Substitutions in a minibinder against a bacterial DUF4332 protein

The target is a bacterial DUF4332 domain-containing protein, possibly just one domain of it. Its site spans two helices and the loop between them, mixing hydrophobic and charged side chains. The binder has 72 residues and meets the site with two helices. All structures here are computed models, and all binding outcomes are predictions drawn from them.

Target sequence: MAKLSKIEGIGDSFAEKLKGAGITTIEKLLAEGATSQGRKEIAKKSKISEKLISKWVHHADLFRIKGIAGQKAELLEASGVDSVKTLAKSKPESLYTSMLQMNEKKNLVQRVPGMVQIQRWVETARKMPSVVK

Starting binder sequence: SRRALRRALRDAIYRIMEREIIALLRLRARASSGRSSRGVRRALRFLMRAHDPFAKYVERVEEAEEEEEESQ

A model of the two together, with the target as the first chain:
């Protein structure tokens, strides 16, 4: 089980609010936030905006792929990839160059992953079920 | 410290590589055809291919450093 603090932007205050809503792990956040109804219920119980809940659920989805972590999920999102489903449809070279250009502008990660690593992510994503609706 | 210097050098080299790839991408976007376009595409292919071996090297070194810290 992975702690919520692995998601970029979830500090102690937000983690405590999510704990009060019964969510202490990334896996549970993804499972309960997979549907729009579920995200609305989490937002209501935690008193956190639905926009933030949705963002974090999408990051939790990306974390299903080994090697994708907090800051890399932020860069993927900024590059137009916010889910495993979208990642599976991506062209590796196009995604790679988009991530390089986006990180030059925003400095979201220290090291942009190489194209072979991104290709492996895309291939892994193609084999996985879509979870977030 | 020596570890901090080595890490800073690795980060600097990685950043240079990324900046060179971005510069070549910009040149490719402005180039239409001809000799200069062919040279830009060749250089870009070389650097993009070099990116992953270097990333794996950095990953291995950082993992080894973390293991040393845990064992101390």
């Amino acid at each position: 089980m992975a702690k919520l603090s692995k998601i970029e932007g979830i500090g102690d205050s937000f983690a405590e609010k999510l704990k009060g809503a019964g969510i202490t792990t990334i896996e549970k956040l993804l499972a309960e936030g997979a549907t729009s109804q579920g995200r609305k219920e989490i937002a209501k119980k935690s008193k956190i905006s639905e926009k933030l809940i949705s963002k974090w659920v999408h990051h939790a989805d990306l974390f299903r792929i080994k090697g994708i972590a907090g800051q890399k999920a932020e860069l993927l999102e900024a590059s137009g990839v916010d889910s495993v489903k979208t990642l599976a449809k991506s062209k590796p070279e196009s995604l790679y160059t988009s991530m390089l250009q986006m990180n030059e502008k925003k400095n979201l990660v220290q090291r942009v992953p190489g194209m072979v690593q991104i290709q492996r992510w895309v291939e892994t994503a193609r084999k996985m079920p879509s979870v977030v609706k | 410290s020596r570890r901090a210097l080595r890490r800073a050098l690795r980060d600097a080299i990685y950043r240079i590589m990324e900046r060179e790839i971005i510069a070549l991408l910009r040149l490719r976007a402005r180039a239409s055809s001809g000799r200069s376009s062919r040279g830009v595409r060749r250089a870009l292919r070389f650097l993009m291919r070099a990116h992953d071996p270097f990333a794996k090297y950095v990953e291995r070194v950082e993992e080894a450093e973390e293991e040393e810290e845990e064992s101390q």

Each trial modifies the running best, initially the starting design, and every substitution is in the binder.

Trial 1 combines Asp11 to Gln, His51 to Ile and Val58 to Glu. The predicted bond with the target is weaker than in the running best. Asp11 forms a salt bridge with target Arg111, Val58 rests against that arginine, and His51 hydrogen-bonds to target Tyr96 and the Val112 backbone. Gln lacks the charge and Ile the hydrogen-bonding groups, but the variant cannot be placed reliably, so the cause stays open.

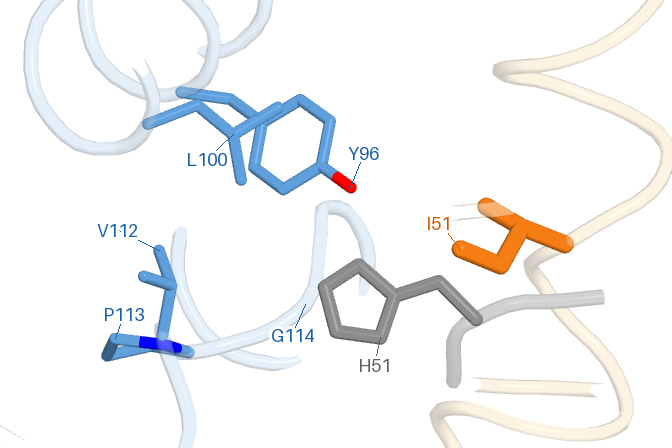
His51 to Ile near target Tyr96, Val112 and Gly114, with the old side chain gray, the new one orange and target residues blue. Here and below, any dashes link polar atoms that lie close in one sampled model; the text goes by what most predictions agree on, which may be fewer bonds.

Trial 2 makes Tyr14 to Asp and Glu18 to Phe. In this model, the pair appears to leave the binder far worse at binding. Both original residues, in the first helix, hydrogen-bond to the target's Val112 backbone, with Tyr14 also against Arg111 and Glu18 against Leu100. Disturbing both bonds may be costly, though the new contacts are uncertain.

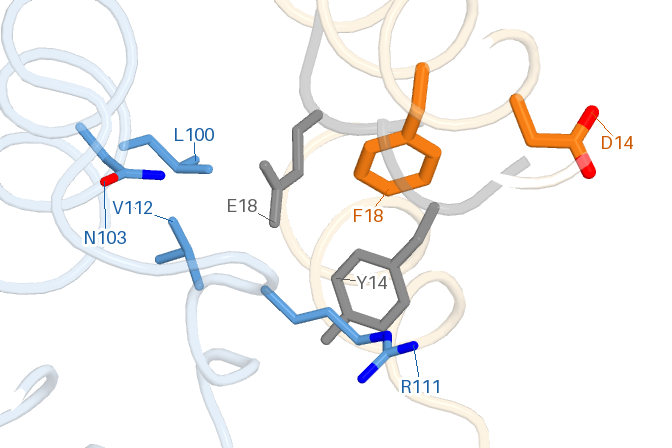
Tyr14 to Asp and Glu18 to Phe, overlaid on the earlier pose, near target Leu100, Arg111 and Val112.

Trial 3 is His51 to Lys alone. Put simply, the binder is predicted to stick less tightly, and its position becomes uncertain. Besides hydrogen-bonding, the histidine lies against target Tyr96 and Gly114. A flexible, charged lysine probably cannot reproduce the fit of that compact polar ring.

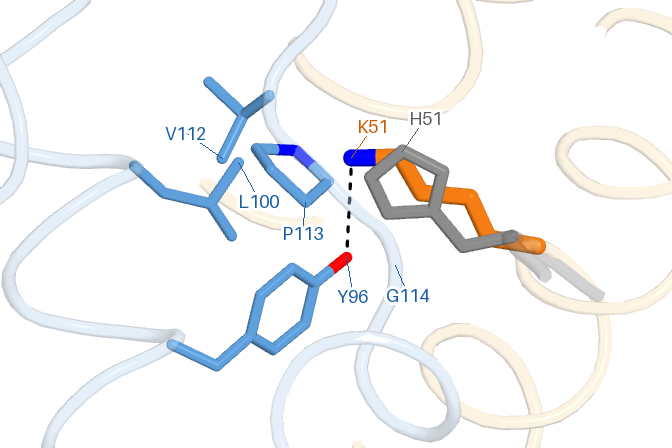
His51 to Lys near target Tyr96, Val112 and Gly114.

Trial 4 assesses Asp11 to Gln, Arg28 to Asn and Val58 to Glu; the binder is predicted to underperform the running best. Neutral amides cannot keep the salt bridges from Asp11 to target Arg111 and from Arg28 to target Glu93. Glu58 evidently does not compensate, but no dependable pose shows where it goes.

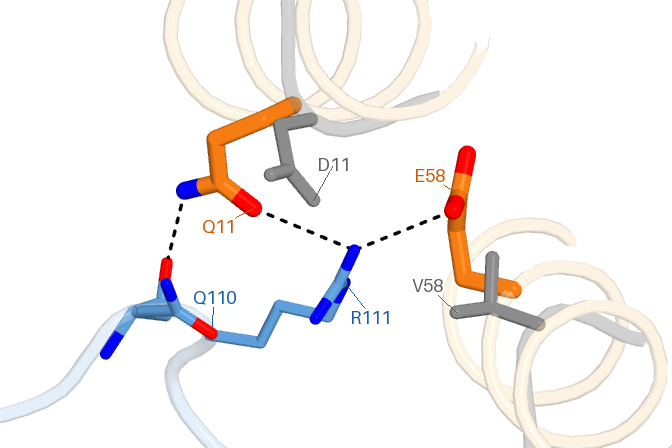
Asp11 to Gln and Val58 to Glu near target Gln110 and Arg111.

Trial 5 is Glu62 to Leu. The variant's affinity is estimated to be lower than that of the running best. Glu62, in the second helix, also pairs with target Arg111. Although the new arrangement is unresolved, leucine cannot make a salt bridge, which suggests the negative charge matters here.

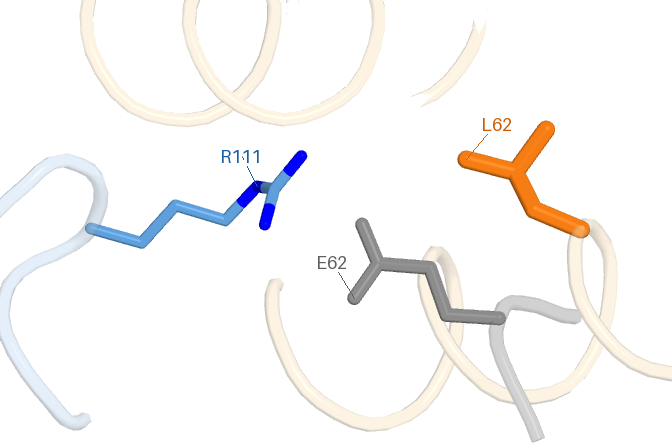
Glu62 to Leu, overlaid on the earlier pose, near target Arg111.

Trial 6 makes Leu25 to Tyr and Glu62 to Asp. The modelled bond with the target is weaker than in the running best. Leu25 sits against target Thr97, where a tyrosine may be too bulky, while Asp62 keeps the charge but shortens the reach toward Arg111. With no trustworthy placement, neither can be singled out.

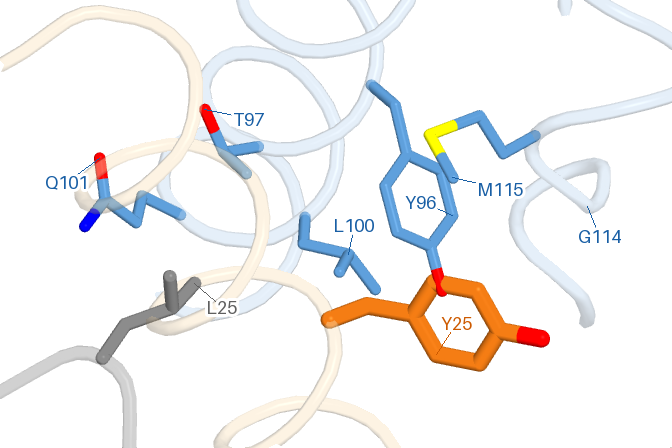
Leu25 to Tyr, overlaid on the earlier pose, near target Tyr96, Thr97 and Leu100.

Trial 7 combines Tyr14 to Phe, Arg26 to Phe and Glu62 to Phe. In this model, they appear to leave the binder far worse at binding, with no clear pose. Phenylalanine can supply neither Tyr14's hydrogen bond to target Val112 nor the salt bridges to target Glu104 and Arg111. Three polar links go together, so their individual costs are unknown.

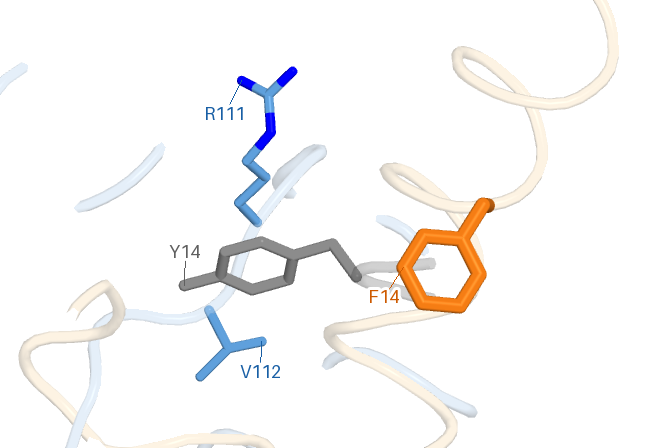
Tyr14 to Phe, overlaid on the earlier pose, near target Arg111 and Val112.

Trial 8 makes Glu18 to Lys, Arg28 to Val and Glu62 to Gln. The binder is predicted to stick far less tightly. It gives up the charges that pair with target Glu93 and Arg111, and Lys18 cannot accept a backbone hydrogen bond from target Val112 as a glutamate can. Any of these may contribute, since the variant's position is unsettled.

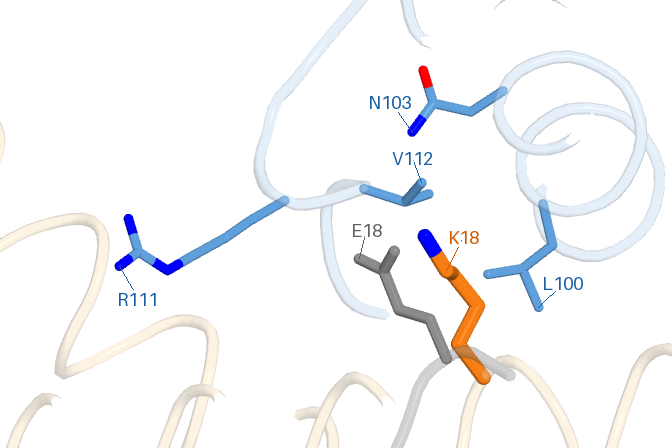
Glu18 to Lys near target Leu100, Arg111 and Val112.

Trial 9 assesses Tyr14 to Ala; the binder is predicted to outperform the running best. Alanine still touches target Arg111 but loses the hydrogen bond to Val112. That bond is apparently dispensable, and removing the ring may give the arginine room. It also hints that the companion substitutions mattered in trials 2 and 7. Ala14 is carried forward.

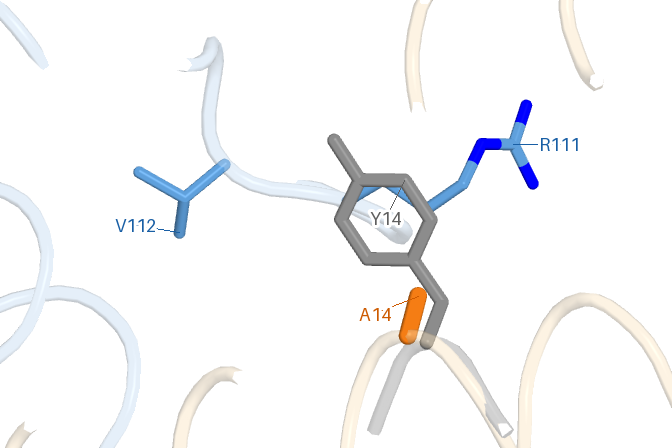
Tyr14 to Ala near target Arg111 and Val112.

Trial 10 combines Ile22 to Val, Ala55 to Phe and Glu62 to Asp. The estimated affinity is higher than that of the running best. Val22 keeps contact with target Leu100 and Glu104 and adds Gln101. Where Ala55 made no lasting contact, Phe55 lies against target Arg111, Val112 and Pro113. Asp62 retains the Arg111 salt bridge, and binder Glu59 gains one. The ring's coverage of the loop is a plausible but unisolated cause. All three are carried forward.

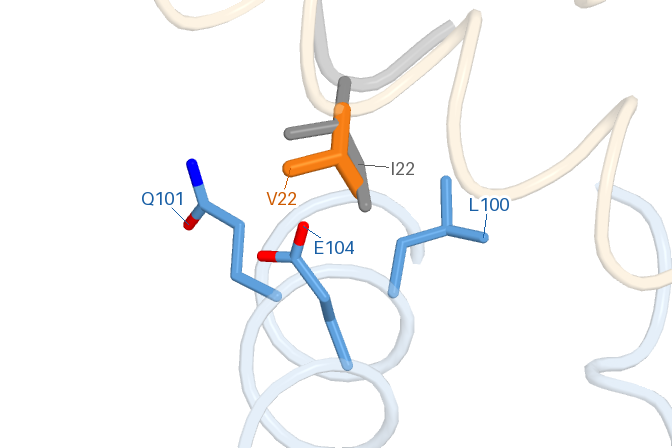
Ile22 to Val near target Leu100, Gln101 and Glu104.

Trial 11 makes Met48 to Ser and Lys56 to Glu. The predicted bond is weaker than in the running best. Met48 nestles against target Tyr96 and Met115, which serine only grazes. Glu56 turns a like-charge pairing with target Arg120 into a salt bridge, and binder Asp52 and Phe55 gain contacts with target Met115 and Gln117. The lost hydrophobic packing seems to outweigh these gains.

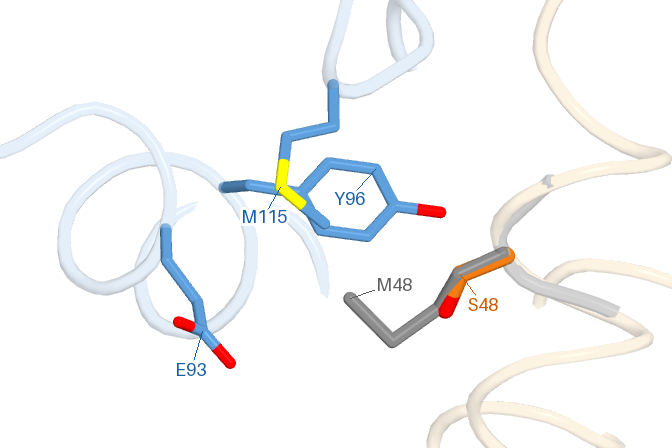
Met48 to Ser near target Glu93, Tyr96 and Met115.

Trial 12 makes Arg3 to Phe and Val58 to Ala. In this model, the pair appears to leave the binder better at binding. Position 3 has no steady contact either way, and Ala58 touches target Arg111 as valine did, so the contacts do not explain the gain. Both are carried forward.

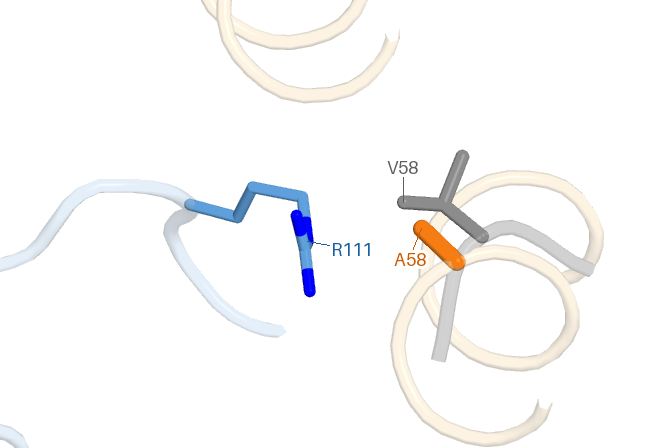
Val58 to Ala near target Arg111.

Trial 13 is Lys56 to Glu alone. The binder is expected to stick about as before. The like charge near target Arg120 goes, but this time no salt bridge forms and Glu56 merely brushes Gln117. Binder Asp52 gains a hydrogen bond to the target's Met115 backbone, while His51 loses its packing against Val112. The running best keeps Lys56.

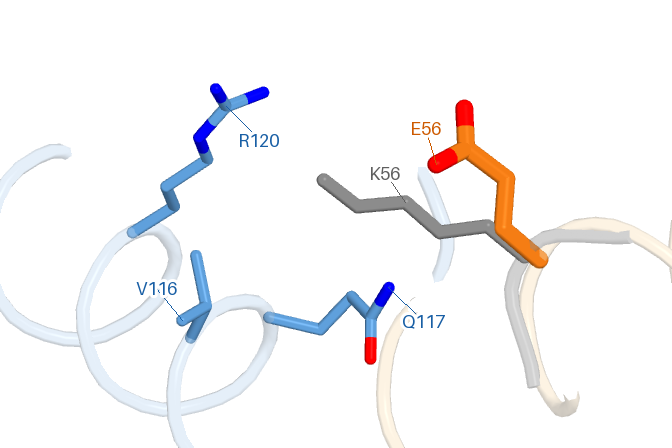
Lys56 to Glu near target Val116, Gln117 and Arg120.

Trial 14 assesses Met48 to Ser alone; the binder is predicted to fall far short of the running best, and no reliable pose emerges. Serine is probably too short and polar to replace methionine against target Tyr96, which supports attributing the loss in trial 11 to this position.

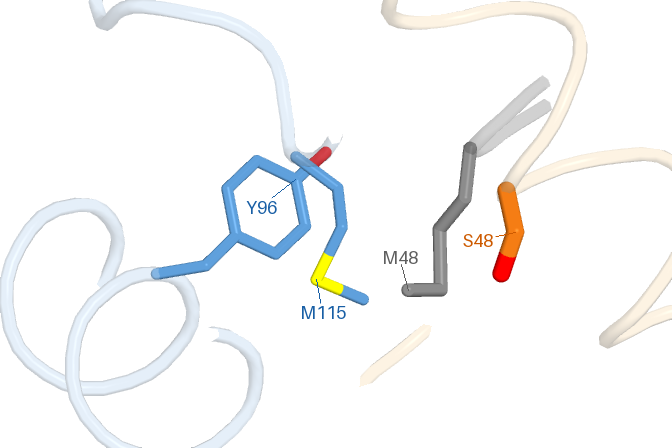
Met48 to Ser, overlaid on the earlier pose, near target Tyr96 and Met115.

Trial 15 makes Val40 to Ile and Ala64 to Glu. The estimated affinity is close to that of the running best. Neither second-helix position holds a contact with the target before or after, though binder Phe55 newly reaches target Gln117. Neither substitution is kept.

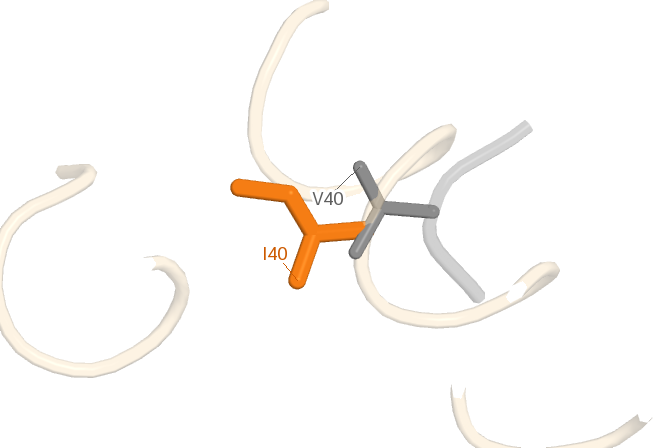
Val40 to Ile, with no target residue close enough to draw.

Trial 16 combines Ser36 to Glu, Met48 to Ser and Asp52 to Ser. The predicted bond is far weaker than in the running best, and the placement is uncertain. Ser36 is in a loop without steady target contact, whereas Asp52 hydrogen-bonds to the backbone of target Val116 and Gln117. Losing Met48's packing on Tyr96 could explain the result alone, leaving Asp52's importance unproven.

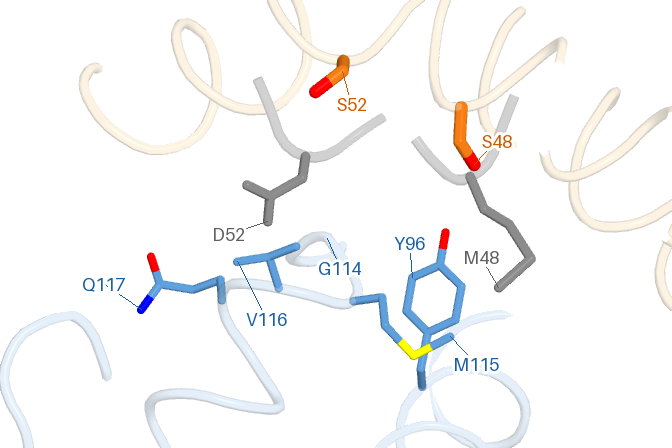
Met48 to Ser and Asp52 to Ser, overlaid on the earlier pose, near target Tyr96, Met115, Val116 and Gln117.

The best design overall comes from trial 12 and carries Phe3, Ala14, Val22, Phe55, Ala58 and Asp62. It is predicted to bind far better than the starting design, with a confidently modelled interface.

Final binder sequence: SRFALRRALRDAIARIMEREIVALLRLRARASSGRSSRGVRRALRFLMRAHDPFFKYAERVDEAEEEEEESQ

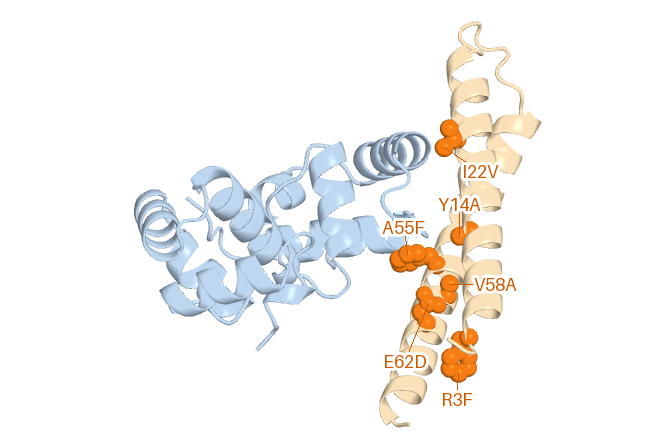
The whole final complex, with the target pale blue, the binder pale orange and side chains that differ from the start as orange spheres.

The predictions favor a binder that surrounds target Arg111 with acids at positions 11, 59 and 62 and small side chains at 14 and 58. An aromatic ring at 55 suits the same loop and also reaches target Lys72. Single substitutions give the firmest evidence, supporting a long hydrophobic side chain at 48 against target Tyr96, histidine at 51, an acid at 62 and alanine at 14.

With less direct support, the models favor keeping Glu18 and Asp52 for hydrogen bonds to the target backbone, aliphatic residues at 21, 22 and 25 over target Leu100 and Thr97, and Arg26 and Arg28 opposite target Glu104 and Glu93. They argue against serine at 48, lysine at 51 and stripping the charge from existing salt bridges, and they show no clear benefit from reversing the charge at 56.